# Side-chain requirements for a minibinder against a Hungatella thioredoxin-like protein

A surface built largely from loops poses a mixed chemical problem: a binder must cover exposed aromatic rings while accommodating the backbone groups and carboxylates beside them, which otherwise interact with water. The site studied here, on a thioredoxin-like fold domain-containing protein from Hungatella, was of this kind. All structures and effects on binding were computed by structure prediction, not measured in a laboratory.

Target sequence: MKKVLMMIQESCPYCRQALRMMDELKAERPEFQAVEVKIVDENREKAFADSLDYWYVPTYFVDGVKVHEGVLTVDKVRKVYERALDL

Starting minibinder, 79 residues: QFYQYLKKLYKKMKYILKNEGKNMPKEAAEEFERMANFMLENGKNANHSKEKINEKIKKKLLKSKHSKYLKPYIPLILQ

Backbone model:
Amino acid sequence: MKKVLMMIQESCPYCRQALRMMDELKAERPEFQAVEVKIVDENREKAFADSLDYWYVPTYFVDGVKVHEGVLTVDKVRKVYERALDL
Amino acid sequence: QFYQYLKKLYKKMKYILKNEGKNMPKEAAEEFERMANFMLENGKNANHSKEKINEKIKKKLLKSKHSKYLKPYIPLILQ
Repeated sequence: MKKVLMMIQESCPYCRQALRMMDELKAERPEFQAVEVKIVDENREKAFADSLDYWYVPTYFVDGVKVHEGVLTVDKVRKVYERALDL
Repeated sequence: QFYQYLKKLYKKMKYILKNEGKNMPKEAAEEFERMANFMLENGKNANHSKEKINEKIKKKLLKSKHSKYLKPYIPLILQ
């Protein structure tokens, strides 16, 4: 099972929207609950965020590989979970 | 207005390419253009400060394998 890193800003409405989509998907697909998602605020972890290659939040990395950056749809969040589960 | 600021940066980067692209290797010019296009296209719905995007541009240009050719233009982009 691959590890997921999600870069956010606490004040970002698109990040909150993405988090809501994640909760909805875990309720619909219980297997997604097993996926470990580390959520990091780029303003609280500036040095760590500066080490990563991305422009905008929200951004997902799966095992260190950026798989999505920017505004999300439910389908795109589902694909992050599927990527982490090798589906 | 963040997206209007992005468009301003984009225009500066495209102007630099048009007038200075001959003074850099083709691969450096192509990377610079890809960076400008990615920044603008993926920033349509972003909401960041001017300071944040300026820091991102500076860091990406300094970290580029072509930074020798690109970093002289950082002041022109961000002034």

In the starting model, the binder's second and third helices gathered around target Trp55 and Tyr56, while lysines on helix 3 paired with target Glu42, Asp50 and Asp53. Each mutant was made from, and compared with, the current lead, initially this starting design.

## 1. p.Asn47Val

The substitution p.Asn47Val left predicted affinity essentially unchanged and was not kept. The binder's loop asparagine had no stable partner on the target, and valine only grazed target Gln9, so little was lost or gained.

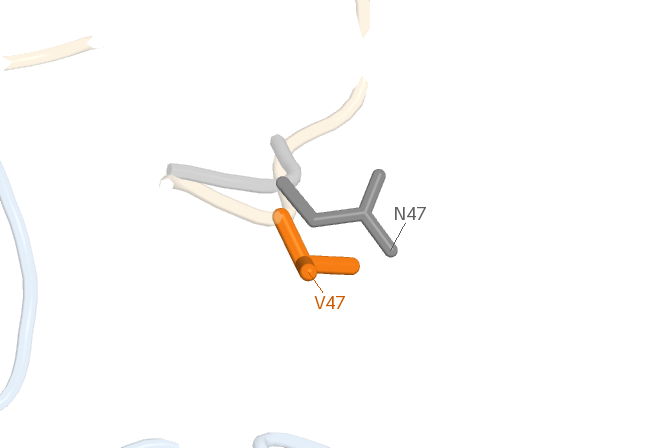
Binder p.Asn47Val, with the old side chain gray and the new one orange; target residues, blue in other close-ups, were too distant to draw. Only one of the repeated predictions is pictured each time, with dashes for its possible hydrogen bonds; a bond that most other predictions lack is treated as absent in the text.

## 2. p.Lys60Tyr

Predicted affinity fell with p.Lys60Tyr, and the starting design remained the lead. On binder helix 3, Lys60 had formed a salt bridge with target Asp53 and rested against target Trp55. The mutant could not be placed reliably, possibly because a neutral ring could not replace the charged amine.

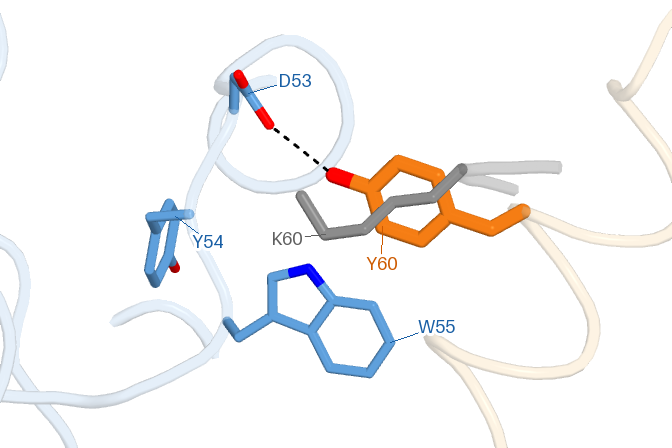
Binder p.Lys60Tyr beside target Asp53, Tyr54 and Trp55.

## 3. p.His48Arg and p.Lys56Asp

Together, p.His48Arg and p.Lys56Asp were expected to hurt binding and were set aside. Binder loop residue His48 had contacted target Tyr56, while Lys56 on helix 3 had hydrogen-bonded to the target's Tyr54 backbone and lain against its Trp55. No dependable binding mode emerged, and neither substitution could be blamed separately.

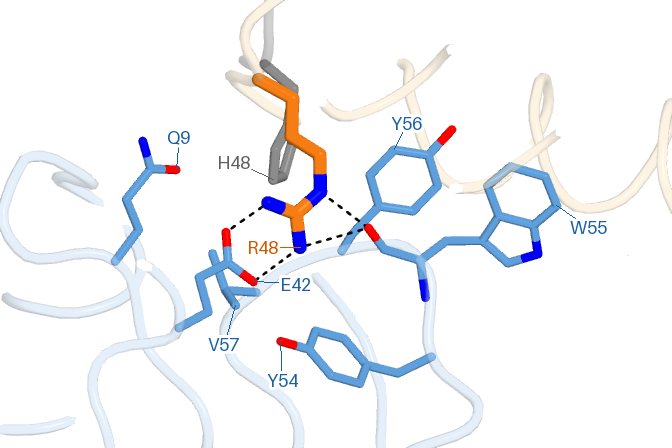
Binder p.His48Arg with target residues including Gln9, Tyr56 and Val57.

## 4. p.Lys56Met and p.Ile57Val

Combining p.Lys56Met with p.Ile57Val lowered predicted affinity, so the lead stood. Both helix 3 residues had touched target Trp55. Methionine lacked the amine for bonding to the target backbone and valine offered less nonpolar surface, but the mutant's uncertain placement left both explanations tentative.

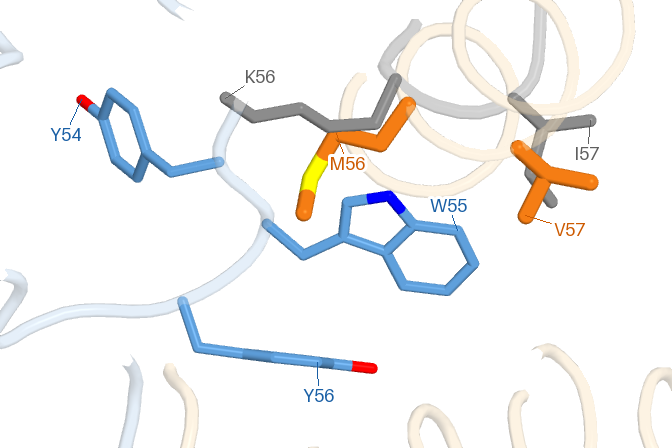
Binder p.Lys56Met and p.Ile57Val near target Tyr54, Trp55 and Tyr56.

## 5. p.Lys52Tyr

With p.Lys52Tyr, predicted affinity rose sharply, and this mutant became the current lead. Lys52 on binder helix 3 had made a salt bridge to target Glu42 and a hydrogen bond to target Asn43. Tyrosine instead nestled against target Gln9, Tyr56 and Val57 and hydrogen-bonded to the backbone of target Trp55 and Val57. A ring with a polar tip appeared well suited to this loop, covering it while satisfying its backbone.

Elsewhere, binder Asn42 reached target Glu69, and binder Asn45 gained a backbone-to-backbone hydrogen bond with target Val71. Binder Met35 and Lys59 loosened from target Trp55 and Asp50, respectively.

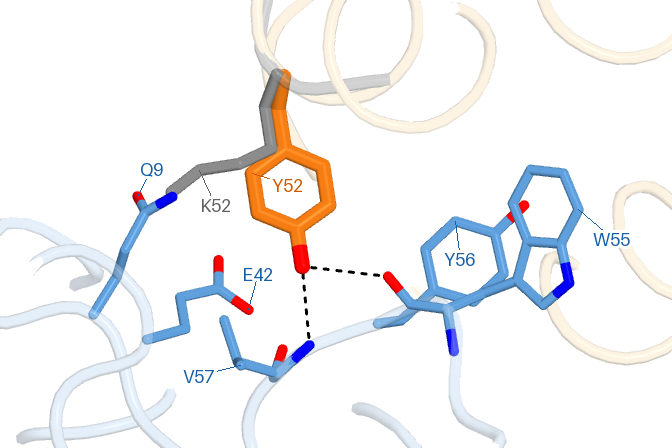
Binder p.Lys52Tyr, with the old binder superposed on the new pose, among target Gln9, Glu42, Trp55, Tyr56 and Val57.

## 6. p.Met35Val

The p.Met35Val mutant lost predicted affinity and was dropped. On helix 2, valine packed against target Trp55, which methionine had only brushed, and binder Lys56 gained a hydrogen bond to that residue's backbone. These contacts did not explain the decline.

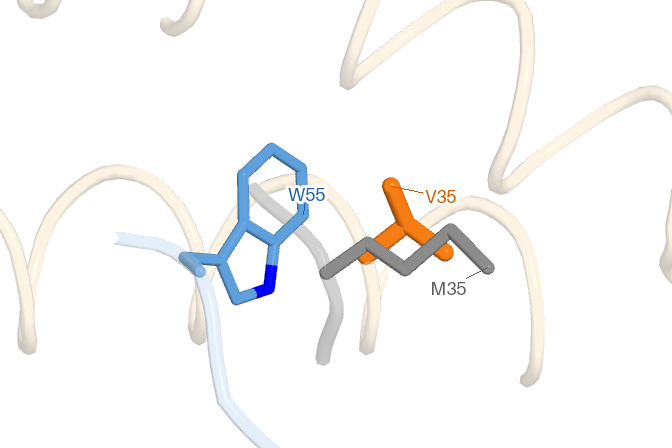
Binder p.Met35Val next to target Trp55.

## 7. p.Tyr52Phe

Introducing p.Tyr52Phe was expected to hurt binding, and tyrosine was retained. Phenylalanine preserved the packing with target Gln9, Tyr56 and Val57 but lost the hydrogen bonds to the target backbone. Because only the hydroxyl differed, those bonds probably supplied part of tyrosine's advantage.

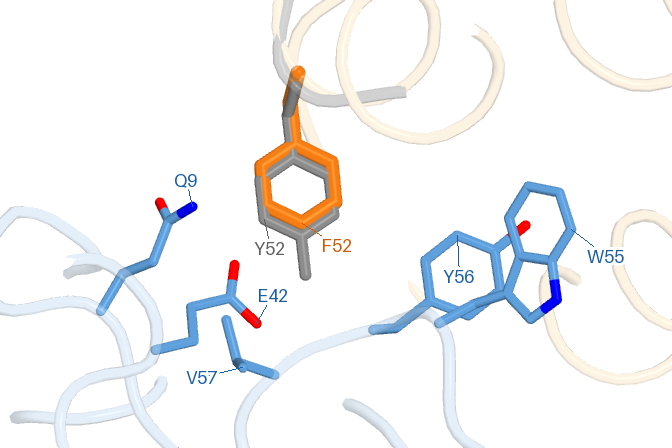
Binder p.Tyr52Phe among target Gln9, Glu42, Trp55, Tyr56 and Val57.

## 8. p.Gly43Ala

Predicted affinity fell steeply with p.Gly43Ala, which was discarded. Gly43 on binder helix 2 had made only glancing contact with target Tyr56. There may have been no room for even a methyl group, although the mutant gave no trustworthy complex in which to check this.

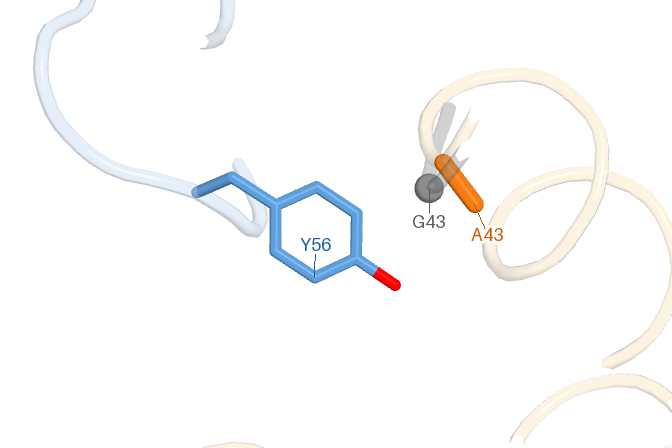
Binder p.Gly43Ala beside target Tyr56.

## 9. p.Leu6Phe and p.Phe38Tyr

The pair p.Leu6Phe and p.Phe38Tyr was expected to hurt binding greatly and was not adopted. In the lead, Leu6 on helix 1 had skimmed target Tyr56, and Phe38 on helix 2 had scarcely reached target Trp55. Either enlargement might have disturbed the binder's own packing, but the bound arrangement was uncertain and the effects were inseparable.

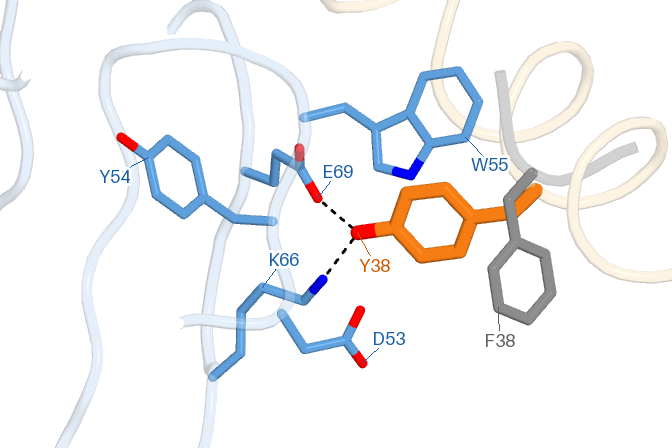
Binder p.Phe38Tyr with target residues including Trp55, Lys66 and Glu69.

## 10. p.Asn42Lys

Predicted affinity held about level with p.Asn42Lys, leaving the lead in place. Like asparagine, lysine at this helix 2 position lay against target Tyr56 and Glu69. It formed no salt bridge with the glutamate, suggesting that a nearby opposite charge was not sufficient for a gain.

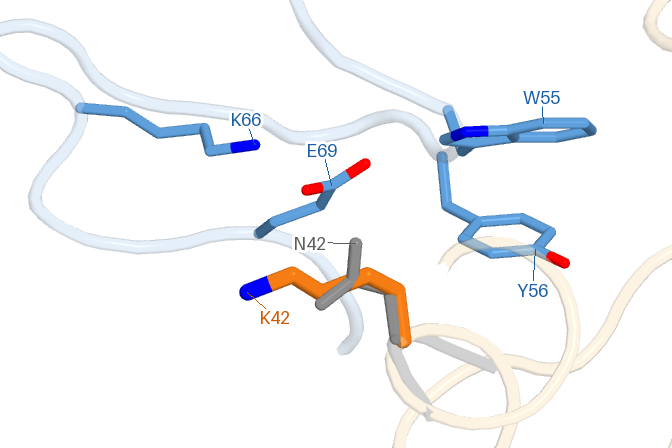
Binder p.Asn42Lys near target Trp55, Tyr56, Lys66 and Glu69.

## 11. p.Asn42Ala and p.Asn47Val

Combining p.Asn42Ala with p.Asn47Val raised predicted affinity, and both entered the current lead. Binder Ala42 kept contact with target Tyr56 but relinquished target Glu69. Binder Asn47 had by now been packing against and hydrogen-bonding to target Tyr14; valine kept only the packing. Binder Met35 also returned to target Trp55, and binder Tyr52 settled against target Glu42.

Alanine may have stabilized helix 2, or valine may have suited the neighbouring ring. Valine's earlier neutral result came from a different interface, so neither substitution could claim the credit.

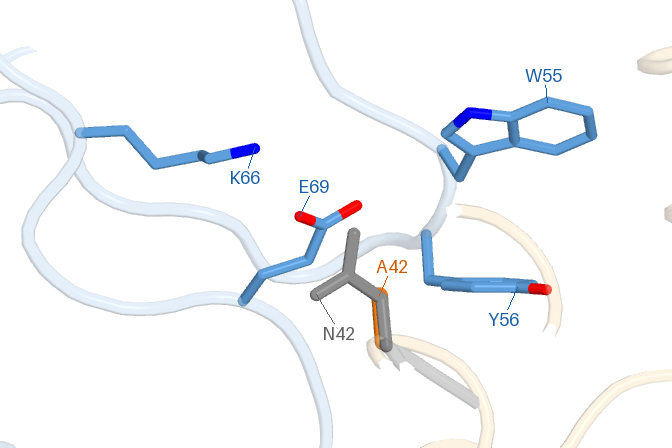
Binder p.Asn42Ala near target Trp55, Tyr56, Lys66 and Glu69.

## 12. p.Lys60Tyr

On this lead, p.Lys60Tyr caused a large fall in predicted affinity and was rejected. Tyrosine still touched target Trp55 but lost lysine's hydrogen bond to the backbone of target Tyr54, and binder Tyr52 no longer packed against target Glu42. In both backgrounds, lysine had combined packing with a polar interaction, a dual role that tyrosine apparently could not fill.

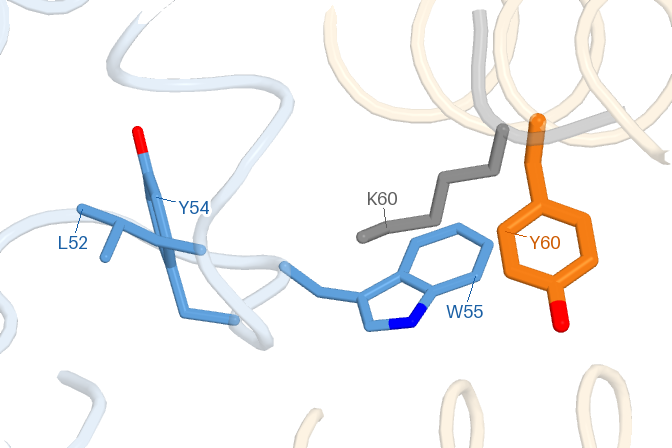
Binder p.Lys60Tyr beside target Leu52, Tyr54 and Trp55.

## 13. p.Gly43Ala and p.Ile57Leu

The mutant carrying p.Gly43Ala and p.Ile57Leu had much lower predicted affinity and was abandoned. Binder Gly43 had bordered target Tyr56, and binder Ile57 had leaned on target Trp55; their replacements could not be located with confidence. Since p.Gly43Ala alone had already been very costly, little could be concluded about leucine.

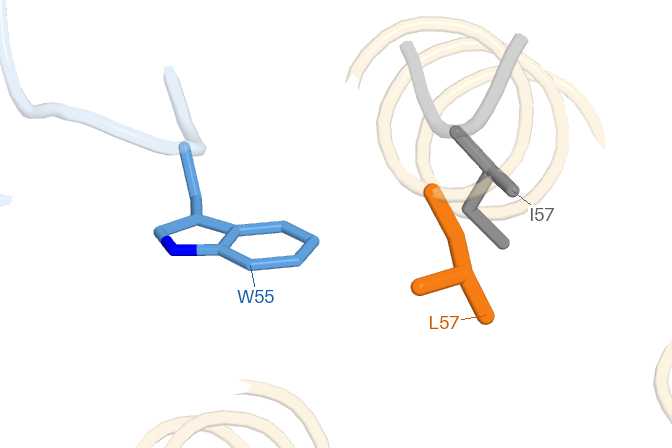
Binder p.Ile57Leu next to target Trp55.

## 14. p.Tyr52His

The substitution p.Tyr52His was expected to hurt binding, so Tyr52 stayed. Histidine hydrogen-bonded to target Gln9 and the backbone of target Trp55, but lost tyrosine's broad packing and its bonds to target Glu42 and Val57. The smaller ring probably could not span the site, and a new contact between binder Phe38 and target Glu69 did not compensate.

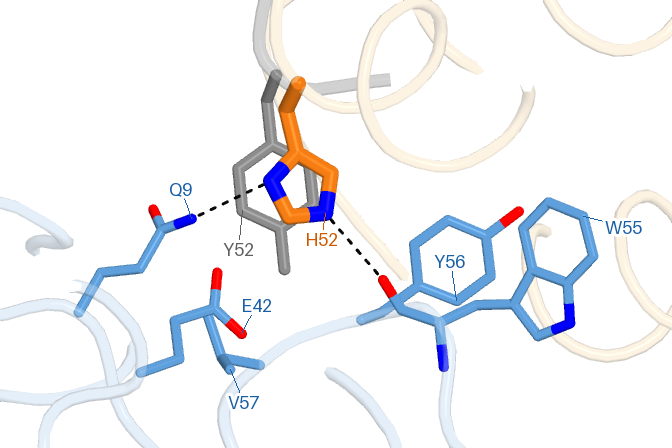
Binder p.Tyr52His among target Gln9, Glu42, Trp55, Tyr56 and Val57.

## 15. p.Lys63Glu

Reversing a charge with p.Lys63Glu lowered predicted affinity, and the lead was unchanged. Lys63 on binder helix 3 had formed a salt bridge with target Asp50. Glutamate stayed against that aspartate, presumably turning attraction into repulsion, and binder Tyr52 lost its packing with target Glu42.

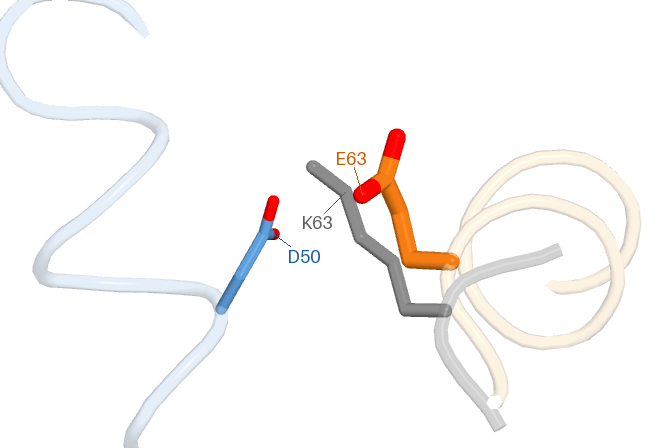
Binder p.Lys63Glu beside target Asp50.

## 16. p.Phe2Val and p.His48Asn

Predicted affinity dropped sharply with p.Phe2Val and p.His48Asn, and neither was kept. Binder Phe2 and His48 had both rested against target Tyr56, with His48 also contacting target Val57 and hydrogen-bonding to its backbone. Removing both rings plausibly uncovered this patch, but no reliable complex was obtained and their separate contributions were unresolved.

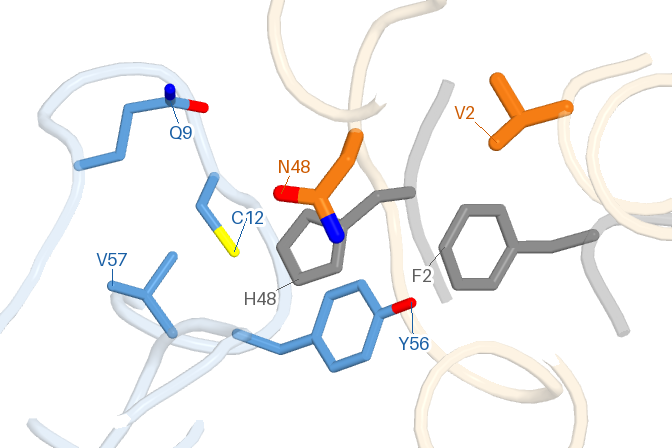
Binder p.His48Asn and p.Phe2Val with target Gln9, Cys12, Tyr56 and Val57.

## 17. p.Lys59Arg

The substitution p.Lys59Arg was expected to help binding and joined the current lead. On helix 3, lysine had only just reached target Lys46 and Asp50, whereas arginine packed against the former and formed a salt bridge with the latter. Its longer reach and broad guanidinium group probably bridged the gap more effectively.

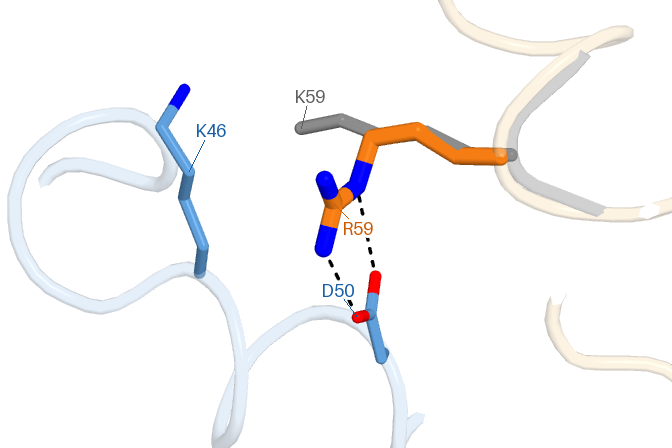
Binder p.Lys59Arg near target Lys46 and Asp50.

## 18. p.Phe2Leu

A large loss of predicted affinity followed p.Phe2Leu, which was not carried forward. Phenylalanine on helix 1 had packed against target Tyr56, but leucine found no lasting contact. Binder Asn45 lost a hydrogen bond to target Val71, and binder Ile53 left target Trp55, although binder Lys56 gained a bond to that tryptophan's backbone. The ring thus seemed to support the surrounding interface as well.

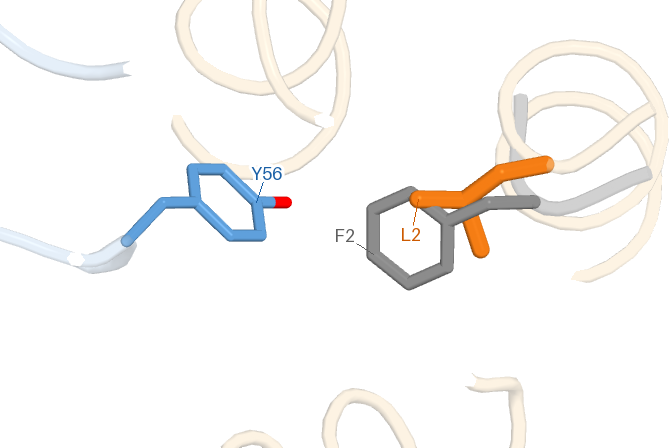
Binder p.Phe2Leu next to target Tyr56.

## 19. p.Ala46Ile

With p.Ala46Ile, predicted affinity fell heavily, and alanine was retained. This binder loop residue had touched target Tyr56, and isoleucine additionally reached target Tyr14, Gly70 and Val71. However, binder Asn45 lost its hydrogen bonds to target Val71, and binder His48 lost its packing with target Val57. The added bulk probably wedged these neighbours away from their partners.

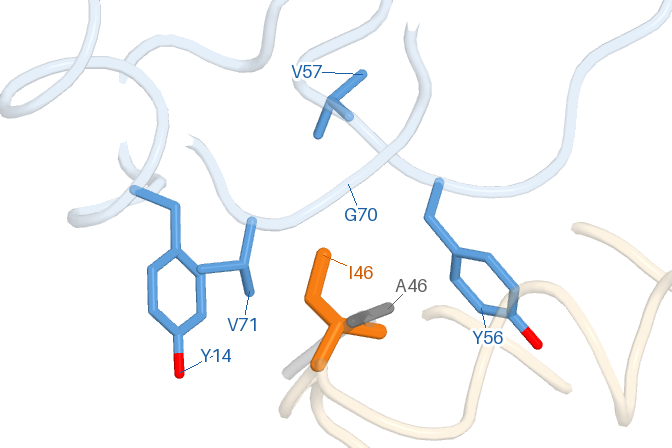
Binder p.Ala46Ile among target Tyr14, Tyr56, Val57, Gly70 and Val71.

## The resulting design and its interface

The best design was mutant 17, carrying p.Asn42Ala, p.Asn47Val, p.Lys52Tyr and p.Lys59Arg. Its predicted affinity was far above that of the start, and its interface was modelled with confidence.

Final sequence: QFYQYLKKLYKKMKYILKNEGKNMPKEAAEEFERMANFMLEAGKNAVHSKEYINEKIKRKLLKSKHSKYLKPYIPLILQ

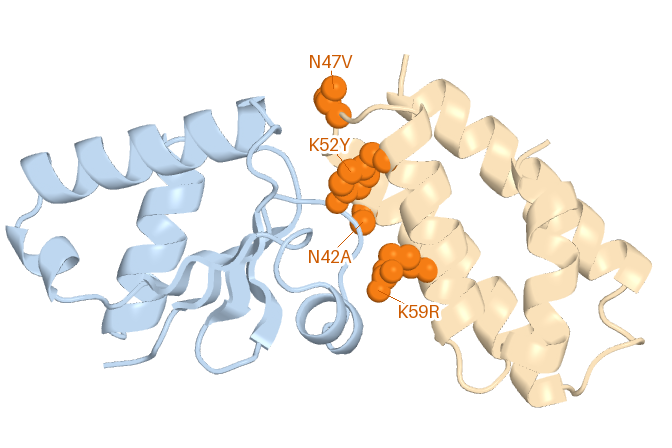
The whole final complex, with the target pale blue, the binder pale orange and side chains differing from the start as orange spheres.

Overall, the predictions favored a binder that enclosed target Trp55 and Tyr56 while hydrogen-bonding to the exposed backbone nearby. Binder Met39, Ile53, Lys56, Ile57 and Lys60 covered the tryptophan, and binder Phe2, Ala42, Ala46, His48, Tyr52 and Ile53 surrounded the tyrosine. Alongside, binder Asn45 bonded to target Val71, and binder Val47 met target Tyr14.

On the binder, the clearest preferences were for tyrosine at position 52, with both ring and hydroxyl, an aromatic ring at position 2, and very small residues at 43 and 46. Helix 3 fared best with arginine at 59 and lysine at 63 near target Asp50, and with lysine at 60. The predictions argued against an acidic residue facing that aspartate, valine at binder position 35, and added bulk that gained contact at the expense of hydrogen bonds to the target backbone.